A glutamate on a strand of the target, a STAS domain-containing protein, stands out beside a nonpolar leucine and isoleucine at the site considered here. The binder is a nanobody, and each chain is numbered sequentially rather than by an antibody scheme.

Target: MFVFIPSKTKGKKVMEIELTRRGSDVLAEISGVIKGNVDSEKFKKAIDECGEITRLEIIIKESFSITSTIIGYLNKKSAIKKVRVLLSIRDKRLYDLLDELNLLESFNVTLIQ

Starting nanobody: QVQLAESGGGLVQPGGSLRLSCSASGGIDRFRAMGWYRQAPGKQRELVASILLTIVDTTNYADSVKGRFTISRDNVEKRVYLEMNNLKPEDTAVYYCNAVKGITNYWGQGTQVTVSS

Folding the sequences together gives this model.
Amino acid sequence: MFVFIPSKTKGKKVMEIELTRRGSDVLAEISGVIKGNVDSEKFKKAIDECGEITRLEIIIKESFSITSTIIGYLNKKSAIKKVRVLLSIRDKRLYDLLDELNLLESFNVTLIQ
Amino acid sequence: QVQLAESGGGLVQPGGSLRLSCSASGGIDRFRAMGWYRQAPGKQRELVASILLTIVDTTNYADSVKGRFTISRDNVEKRVYLEMNNLKPEDTAVYYCNAVKGITNYWGQGTQVTVSS
């Protein structure tokens, strides 16, 4: 018998985004866990609605994961649109994932407390 | 080579105030976060306050210091400060400046804060 035990999802926070803008500089503060397509689209929509961005600062306060959709979006912003991306994260597992993907330099990643 | 310099420690009576200052060789602009940690005798080093050096500074505080301590930065002098008010004997510790870039943590040598009658 296969039993679904949602213990990994208990207490999980819904992803939320708080934006702060100063001209073409944007700070996105992300709380909760980034885990699925809905989260990815919410993030992309929020950033797209800011219009022209030259510097995108992102703080991921607690998520241990990130979607490939968000990674691809940020790669496009960095490499093609020439947006300076700065990513600050608290979870070491996410830092190590980005290191394995060779994205630390591209996203100027910092592991914060 | 990064060097952090702390100042402002000392001896004060309970209820007193101190301001700690930290500077970095080459300035602080290359760091994404700075902060203050403290270590009392027989205890582990603990976070006191941190500041994310973003377009809007984002601060975080240990519960034991909320409302009494304030971390801030001065963009002209390129310094980070810890304003400590209403000091208590339990705040006695060596206070260390910390700066973060990537996964690397940089530490100052520490400054002693003693709160005693």

That glutamate is target E57. At the start, the nanobody's CDR2 loop lies against it and target L27 and I59, while CDR3 meets target Y95, T110 and L111, and CDR1 reaches target L86 and T110. All structures and effects on binding here are computed predictions, not measurements. Each trial edits the best design so far, called the incumbent, and is compared with it.

## Trial 1: R32V+L53N

Only variants predicted to improve binding are worth keeping. Does R32V+L53N qualify?

Result: It qualifies; predicted binding goes up, and both edits enter the incumbent. Binder R32 lies against target L86 and T110, close to the like charge of target R55. Valine keeps the T110 contact without that charge. Binder N53 grazes target E57, where leucine had no steady contact, and binder I55 and T58 gain contacts with target R21 and I59, respectively. Relief of repulsion is a plausible cause, but neither edit is tested alone.

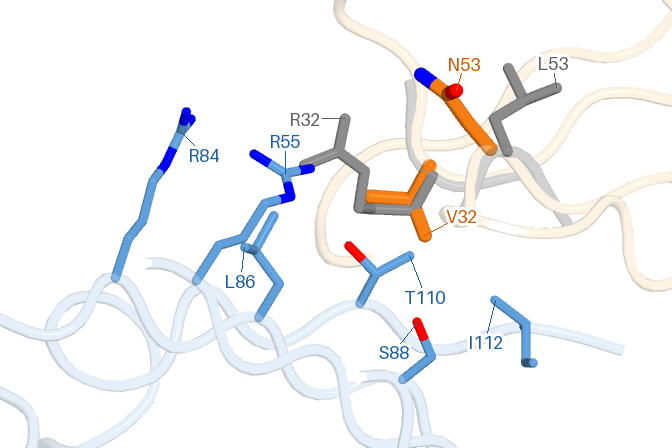
R32V+L53N near target R55, L86 and T110, with old side chains gray, new ones orange and target residues blue. Only one of the repeated predictions is pictured each time, with dashes for its possible hydrogen bonds; some don't hold up in repeat predictions, and the text doesn't count them.

## Trial 2: S50Y+T54K

With S50Y+T54K, is binding tightened or loosened?

Result: Greatly loosened, by the prediction, so the incumbent stays. Binder S50 only brushes target Q113, while T54 fits against target L27 and E57. The variant cannot be placed reliably, leaving its contacts unknown. Lysine might seem a natural partner for E57, but it may be too long for the space threonine fills. The added tyrosine could also be responsible.

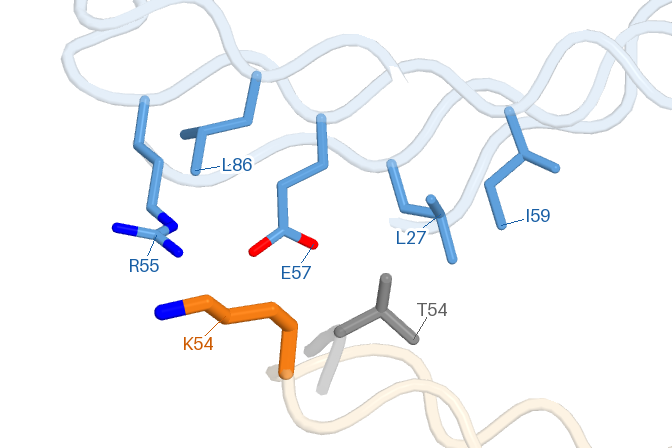
T54K, overlaid on the incumbent's pose, with target L27, R55, E57 and I59.

## Trial 3: T58I

Is T58I an upgrade over the incumbent?

Result: Yes, it is a predicted upgrade and is carried forward. In CDR2, threonine rests on target I59, whereas isoleucine rests on target E29. Glutamate has nonpolar carbons behind its charged tip, and the larger, more hydrophobic side chain may cover this part of the strand better.

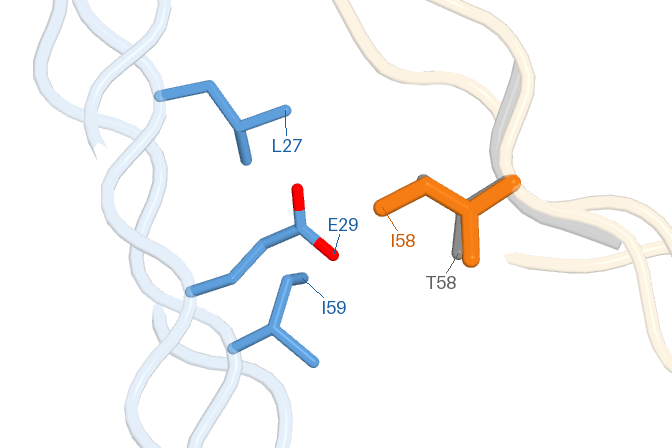
T58I beside target L27, E29 and I59.

## Trial 4: V56Y

How would V56Y change engagement with the target?

Result: It weakens modelled engagement and is dropped. Tyrosine keeps valine's contact with target T20, reaches L27 and hydrogen bonds to E29. Elsewhere, however, binder T54 loses target E57 and binder I103 loses target L111. The ring may win its new contacts by shifting the nanobody out of a better overall fit.

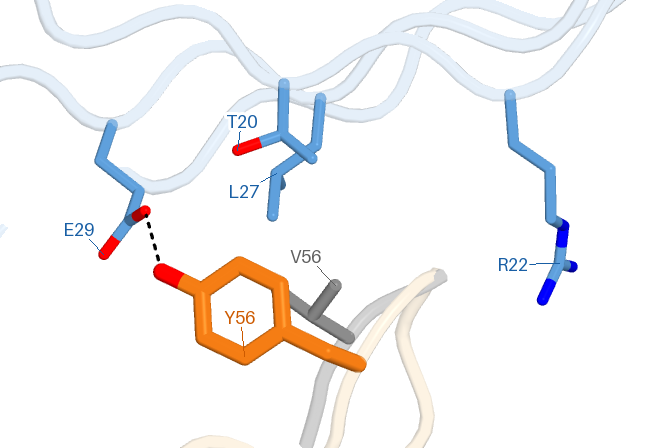
V56Y with target T20, R22, L27 and E29.

## Trial 5: L52W+V100L

Does L52W+V100L earn a place by improving binding?

Result: It does not; predicted binding falls sharply. In the incumbent, L52 nestles against target I59 and I112, and V100 skims target T110 and L111. No dependable arrangement emerges for the variant. Tryptophan may be too bulky for the two isoleucines, though its effect cannot be separated from that of V100L.

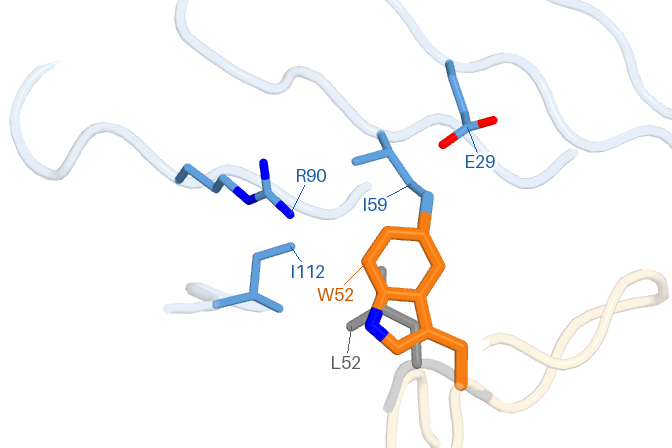
L52W among target E29, I59, R90 and I112.

## Trial 6: I55S

Does I55S tighten or loosen the hold on the target?

Result: It is predicted to loosen it severely, and isoleucine stays. Binder I55 lies against target R22, D25, V26 and L27, while its backbone hydrogen bonds to target R22 and E57. With serine, the nanobody's position becomes uncertain. Serine offers the same backbone groups, so the likelier loss is the large nonpolar side chain that fills this patch.

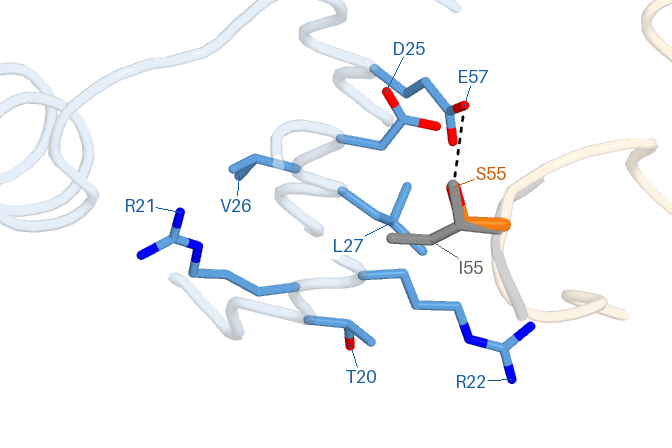
I55S with target R22, D25, V26, L27 and E57.

## Trial 7: V56N

Is V56N a step up from the incumbent?

Result: No, it is a sideways move in predicted binding, and valine remains. Firm contact with target T20 gives way to glancing contacts with T20 and L27. Binder T54 again loses target E57, so that loss alone probably does not explain trial 4. Position 56 seems to accept a small polar residue more readily than a large ring.

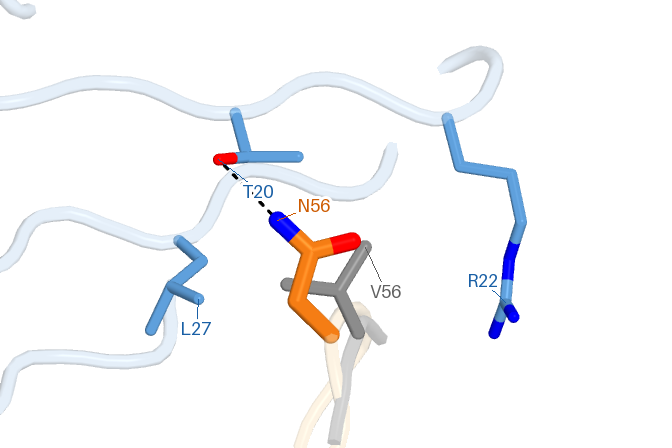
V56N near target T20, R22 and L27.

## Trial 8: V32R+I55L

What does V32R+I55L do to engagement?

Result: It leaves computed engagement about unchanged and is not adopted. Binder L55 covers the same target residues as isoleucine, plus T20 and R21, keeping the backbone hydrogen bond to E57 but not to R22. The restored R32 forms a salt bridge with target E57 yet again approaches target R55, and binder G102 loses its backbone hydrogen bond to target T110. Leucine looks like a workable substitute, although gains and losses from the two edits may cancel.

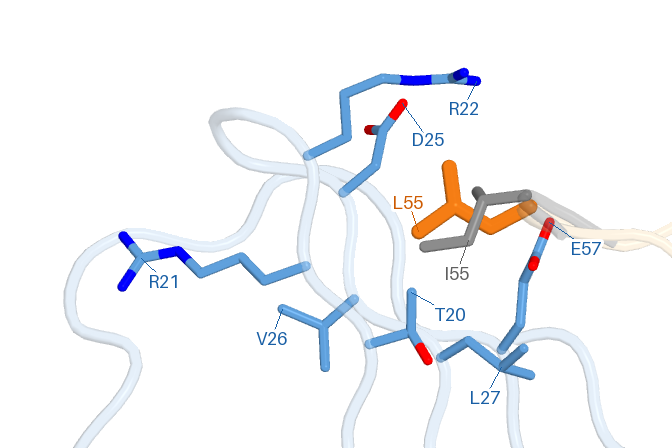
I55L among target T20, R21, R22, D25, V26, L27 and E57.

## Trial 9: I55T+I58V

If only improved binding counts, does I55T+I58V qualify?

Result: It does not; predicted binding drops steeply. Binder T55 retains both backbone hydrogen bonds and adds a side-chain bond to target E57, but it now leans only on R22, giving up D25, V26 and L27. Binder V58 touches target I59 instead of E29. Both edits remove nonpolar bulk, and the extra hydrogen bond apparently cannot repay that loss.

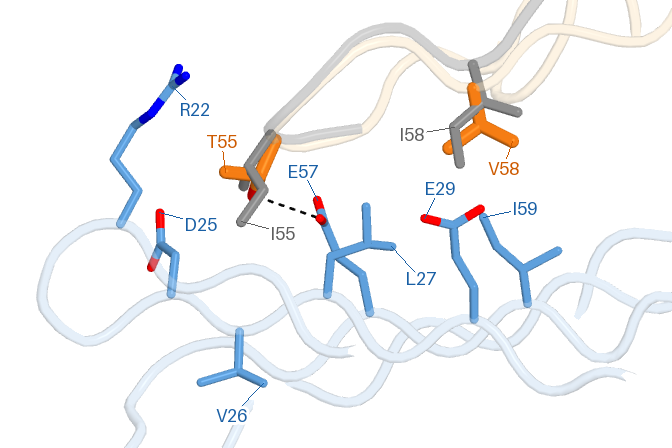
I55T+I58V with target R22, D25, L27, E29, E57 and I59.

## Trial 10: V32R+V56Y

With V32R+V56Y, is binding tighter or looser?

Result: Looser, as modelled, so neither edit is kept. Binder R32 regains target L86 along with its closeness to target R55, and Y56 again reaches target L27 and E29. Binder V100 gains contact with target T110, but G102 loses its hydrogen bond there and T54 loses target E57. V56Y is unfavorable alone, so this pair says little about the arginine.

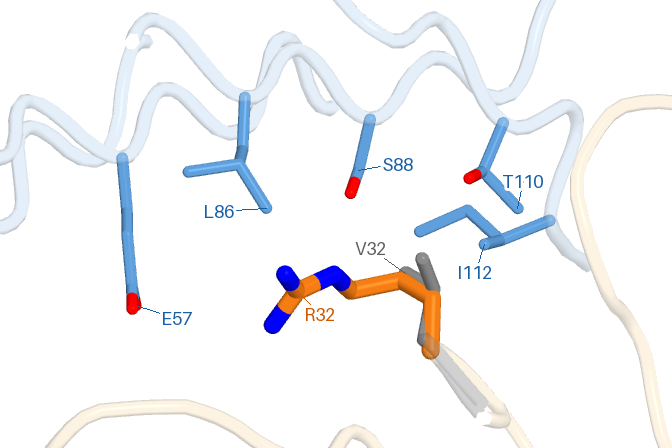
V32R beside target E57, L86, S88, T110 and I112.

## Trial 11: T54E

Does T54E upgrade the incumbent?

Result: No, it is a large predicted downgrade. Threonine sits against target L27 and E57, while the glutamate variant finds no convincing placement. A negative charge beside E57 would be expected to repel it. Since the pair containing lysine also fares badly, the position may simply lack room for a long, charged side chain.

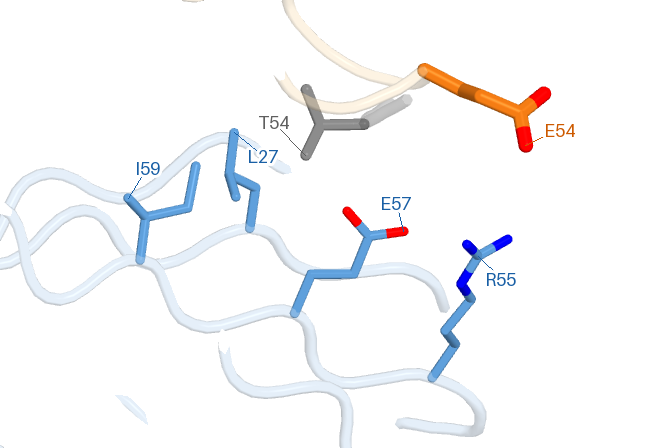
T54E near target L27, R55, E57 and I59.

## Trial 12: I58R+V100I

How would I58R+V100I alter engagement?

Result: It greatly weakens predicted engagement, and the incumbent stands. Binder R58 keeps the contact with target E29 and adds a salt bridge to it. Binder I100 stays peripheral, brushing target I112 and Q113 as well as T110 and L111. These contacts do not explain the decline, but they show that a new salt bridge need not mean a better design.

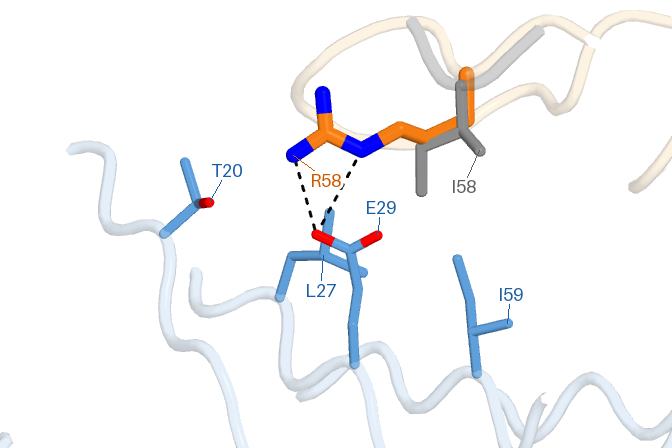
I58R with target T20, L27, E29 and I59.

## Trial 13: A33S+N105Q

Does A33S+N105Q make the cut for improved binding?

Result: It does; predicted binding rises, and both edits join the incumbent. In CDR1, serine only grazes target I112, as alanine does. In CDR3, neither asparagine nor glutamine at 105 touches the target steadily. The contacts leave the gain unexplained; an effect on loop shape is possible, from either edit or both.

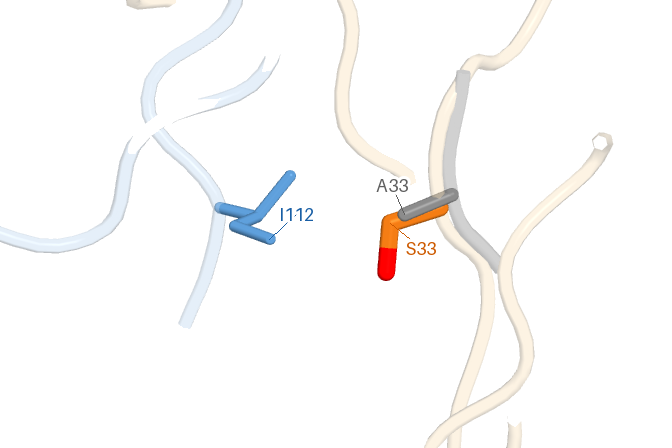
A33S beside target I112.

## Trial 14: I55H+V100S

Is binding tightened or loosened by I55H+V100S?

Result: Much loosened, by the computation, and the pair is discarded. Histidine keeps isoleucine's contacts and adds hydrogen bonds to target E57 and the backbone of target T20. Binder S100, like valine, only skims the surface, while binder Y37 and N60 gain contacts with target Q113. Nothing here accounts for the loss directly. A polar ring may suit position 55 poorly, in line with the serine and threonine variants, but V100S could contribute.

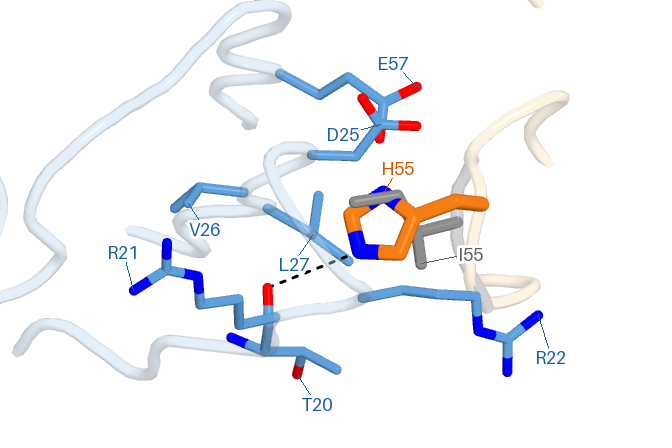
I55H among target T20, R22, D25, V26, L27 and E57.

## Trial 15: K101H

Is K101H an upgrade for binding?

Result: No, it is a predicted downgrade, so lysine stays. Both side chains make only slight contact with target T110. Binder V100 settles against T110, and binder N60 gains a hydrogen bond to the backbone of target Q113. The cause is not evident from these contacts.

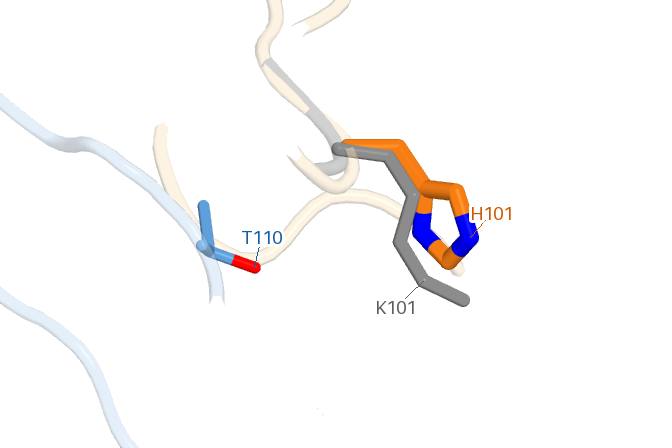
K101H next to target T110.

## Trial 16: K101R+I103R

How does engagement respond to K101R+I103R?

Result: Modelled engagement weakens, and neither edit is retained. Binder R101 remains marginal at target T110. Binder I103 lies against target Y95 and L111, whereas arginine leaves both for a salt bridge with target D99. Trading hydrophobic contact for a charge pair that must compete with water is a plausible cost, though K101R may share the blame.

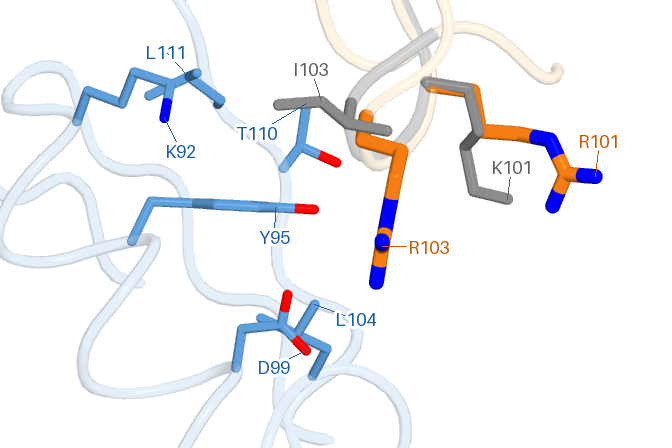
K101R+I103R with target Y95, D99, T110 and L111.

## Trial 17: G102Y

With better binding as the requirement, does G102Y qualify?

Result: It does not; predicted binding goes down. Tyrosine preserves glycine's backbone hydrogen bonds with target T110 and L111 and adds contact with target N108, while binder N60 bonds to the backbone of target Q113. The contacts offer no reason for the decline. Glycine may allow a bend in CDR3 that is strained with a side chain present.

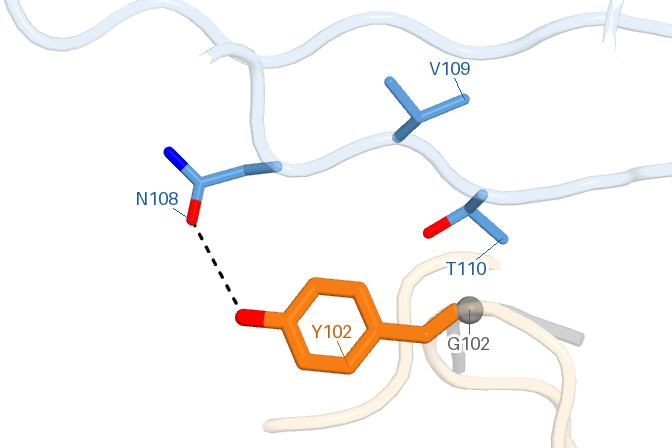
G102Y alongside target N108, V109 and T110.

## What the target wants

The best design carries R32V+A33S+L53N+T58I+N105Q, from trials 1, 3 and 13. Its predicted binding is far better than that of the starting nanobody, and its interface is modelled with confidence.

Final nanobody: QVQLAESGGGLVQPGGSLRLSCSASGGIDRFVSMGWYRQAPGKQRELVASILNTIVDITNYADSVKGRFTISRDNVEKRVYLEMNNLKPEDTAVYYCNAVKGITQYWGQGTQVTVSS

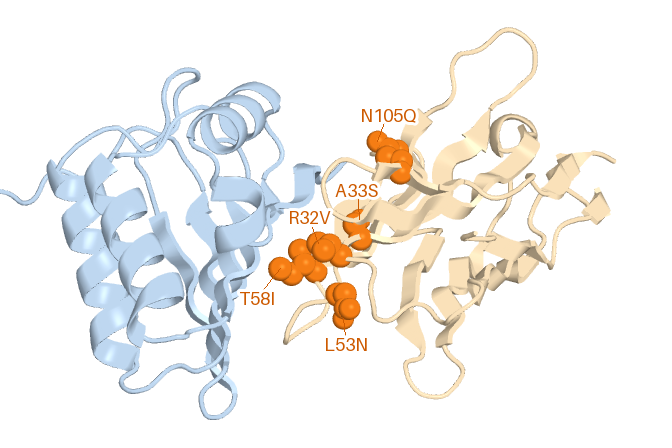
The whole final complex, with the target pale blue, the nanobody pale orange and side chains that differ from the start as orange spheres.

The predictions favor a largely nonpolar CDR2 fitted closely to the target's strands. Binder position 55 wants a large aliphatic side chain, isoleucine or perhaps leucine, against target R22, D25, V26 and L27. Around it, the favored residues are a compact threonine at 54 beside target E57, isoleucine at 58 over target L27 and E29, and a small residue at 56 by target T20. Leucine at 52 spans target I59 and I112, though it is challenged only in a paired edit.

In CDR3, the predictions favor glycine at 102, with its backbone bonded to target T110 and L111, and lysine over histidine at 101. Position 103 probably needs a hydrophobic residue against target Y95 and L111. In CDR1, valine at 32 reaches target T110 without bringing a positive charge near target R55, although its benefit is never isolated.

The predictions argue against long charged residues at binder position 54, small or polar ones at 55, and large rings at 56, 102 and possibly 52. They also discourage giving up nonpolar contact to gain a hydrogen bond or salt bridge: on this surface, close fit appears to matter more than pairing with the target's acidic residues.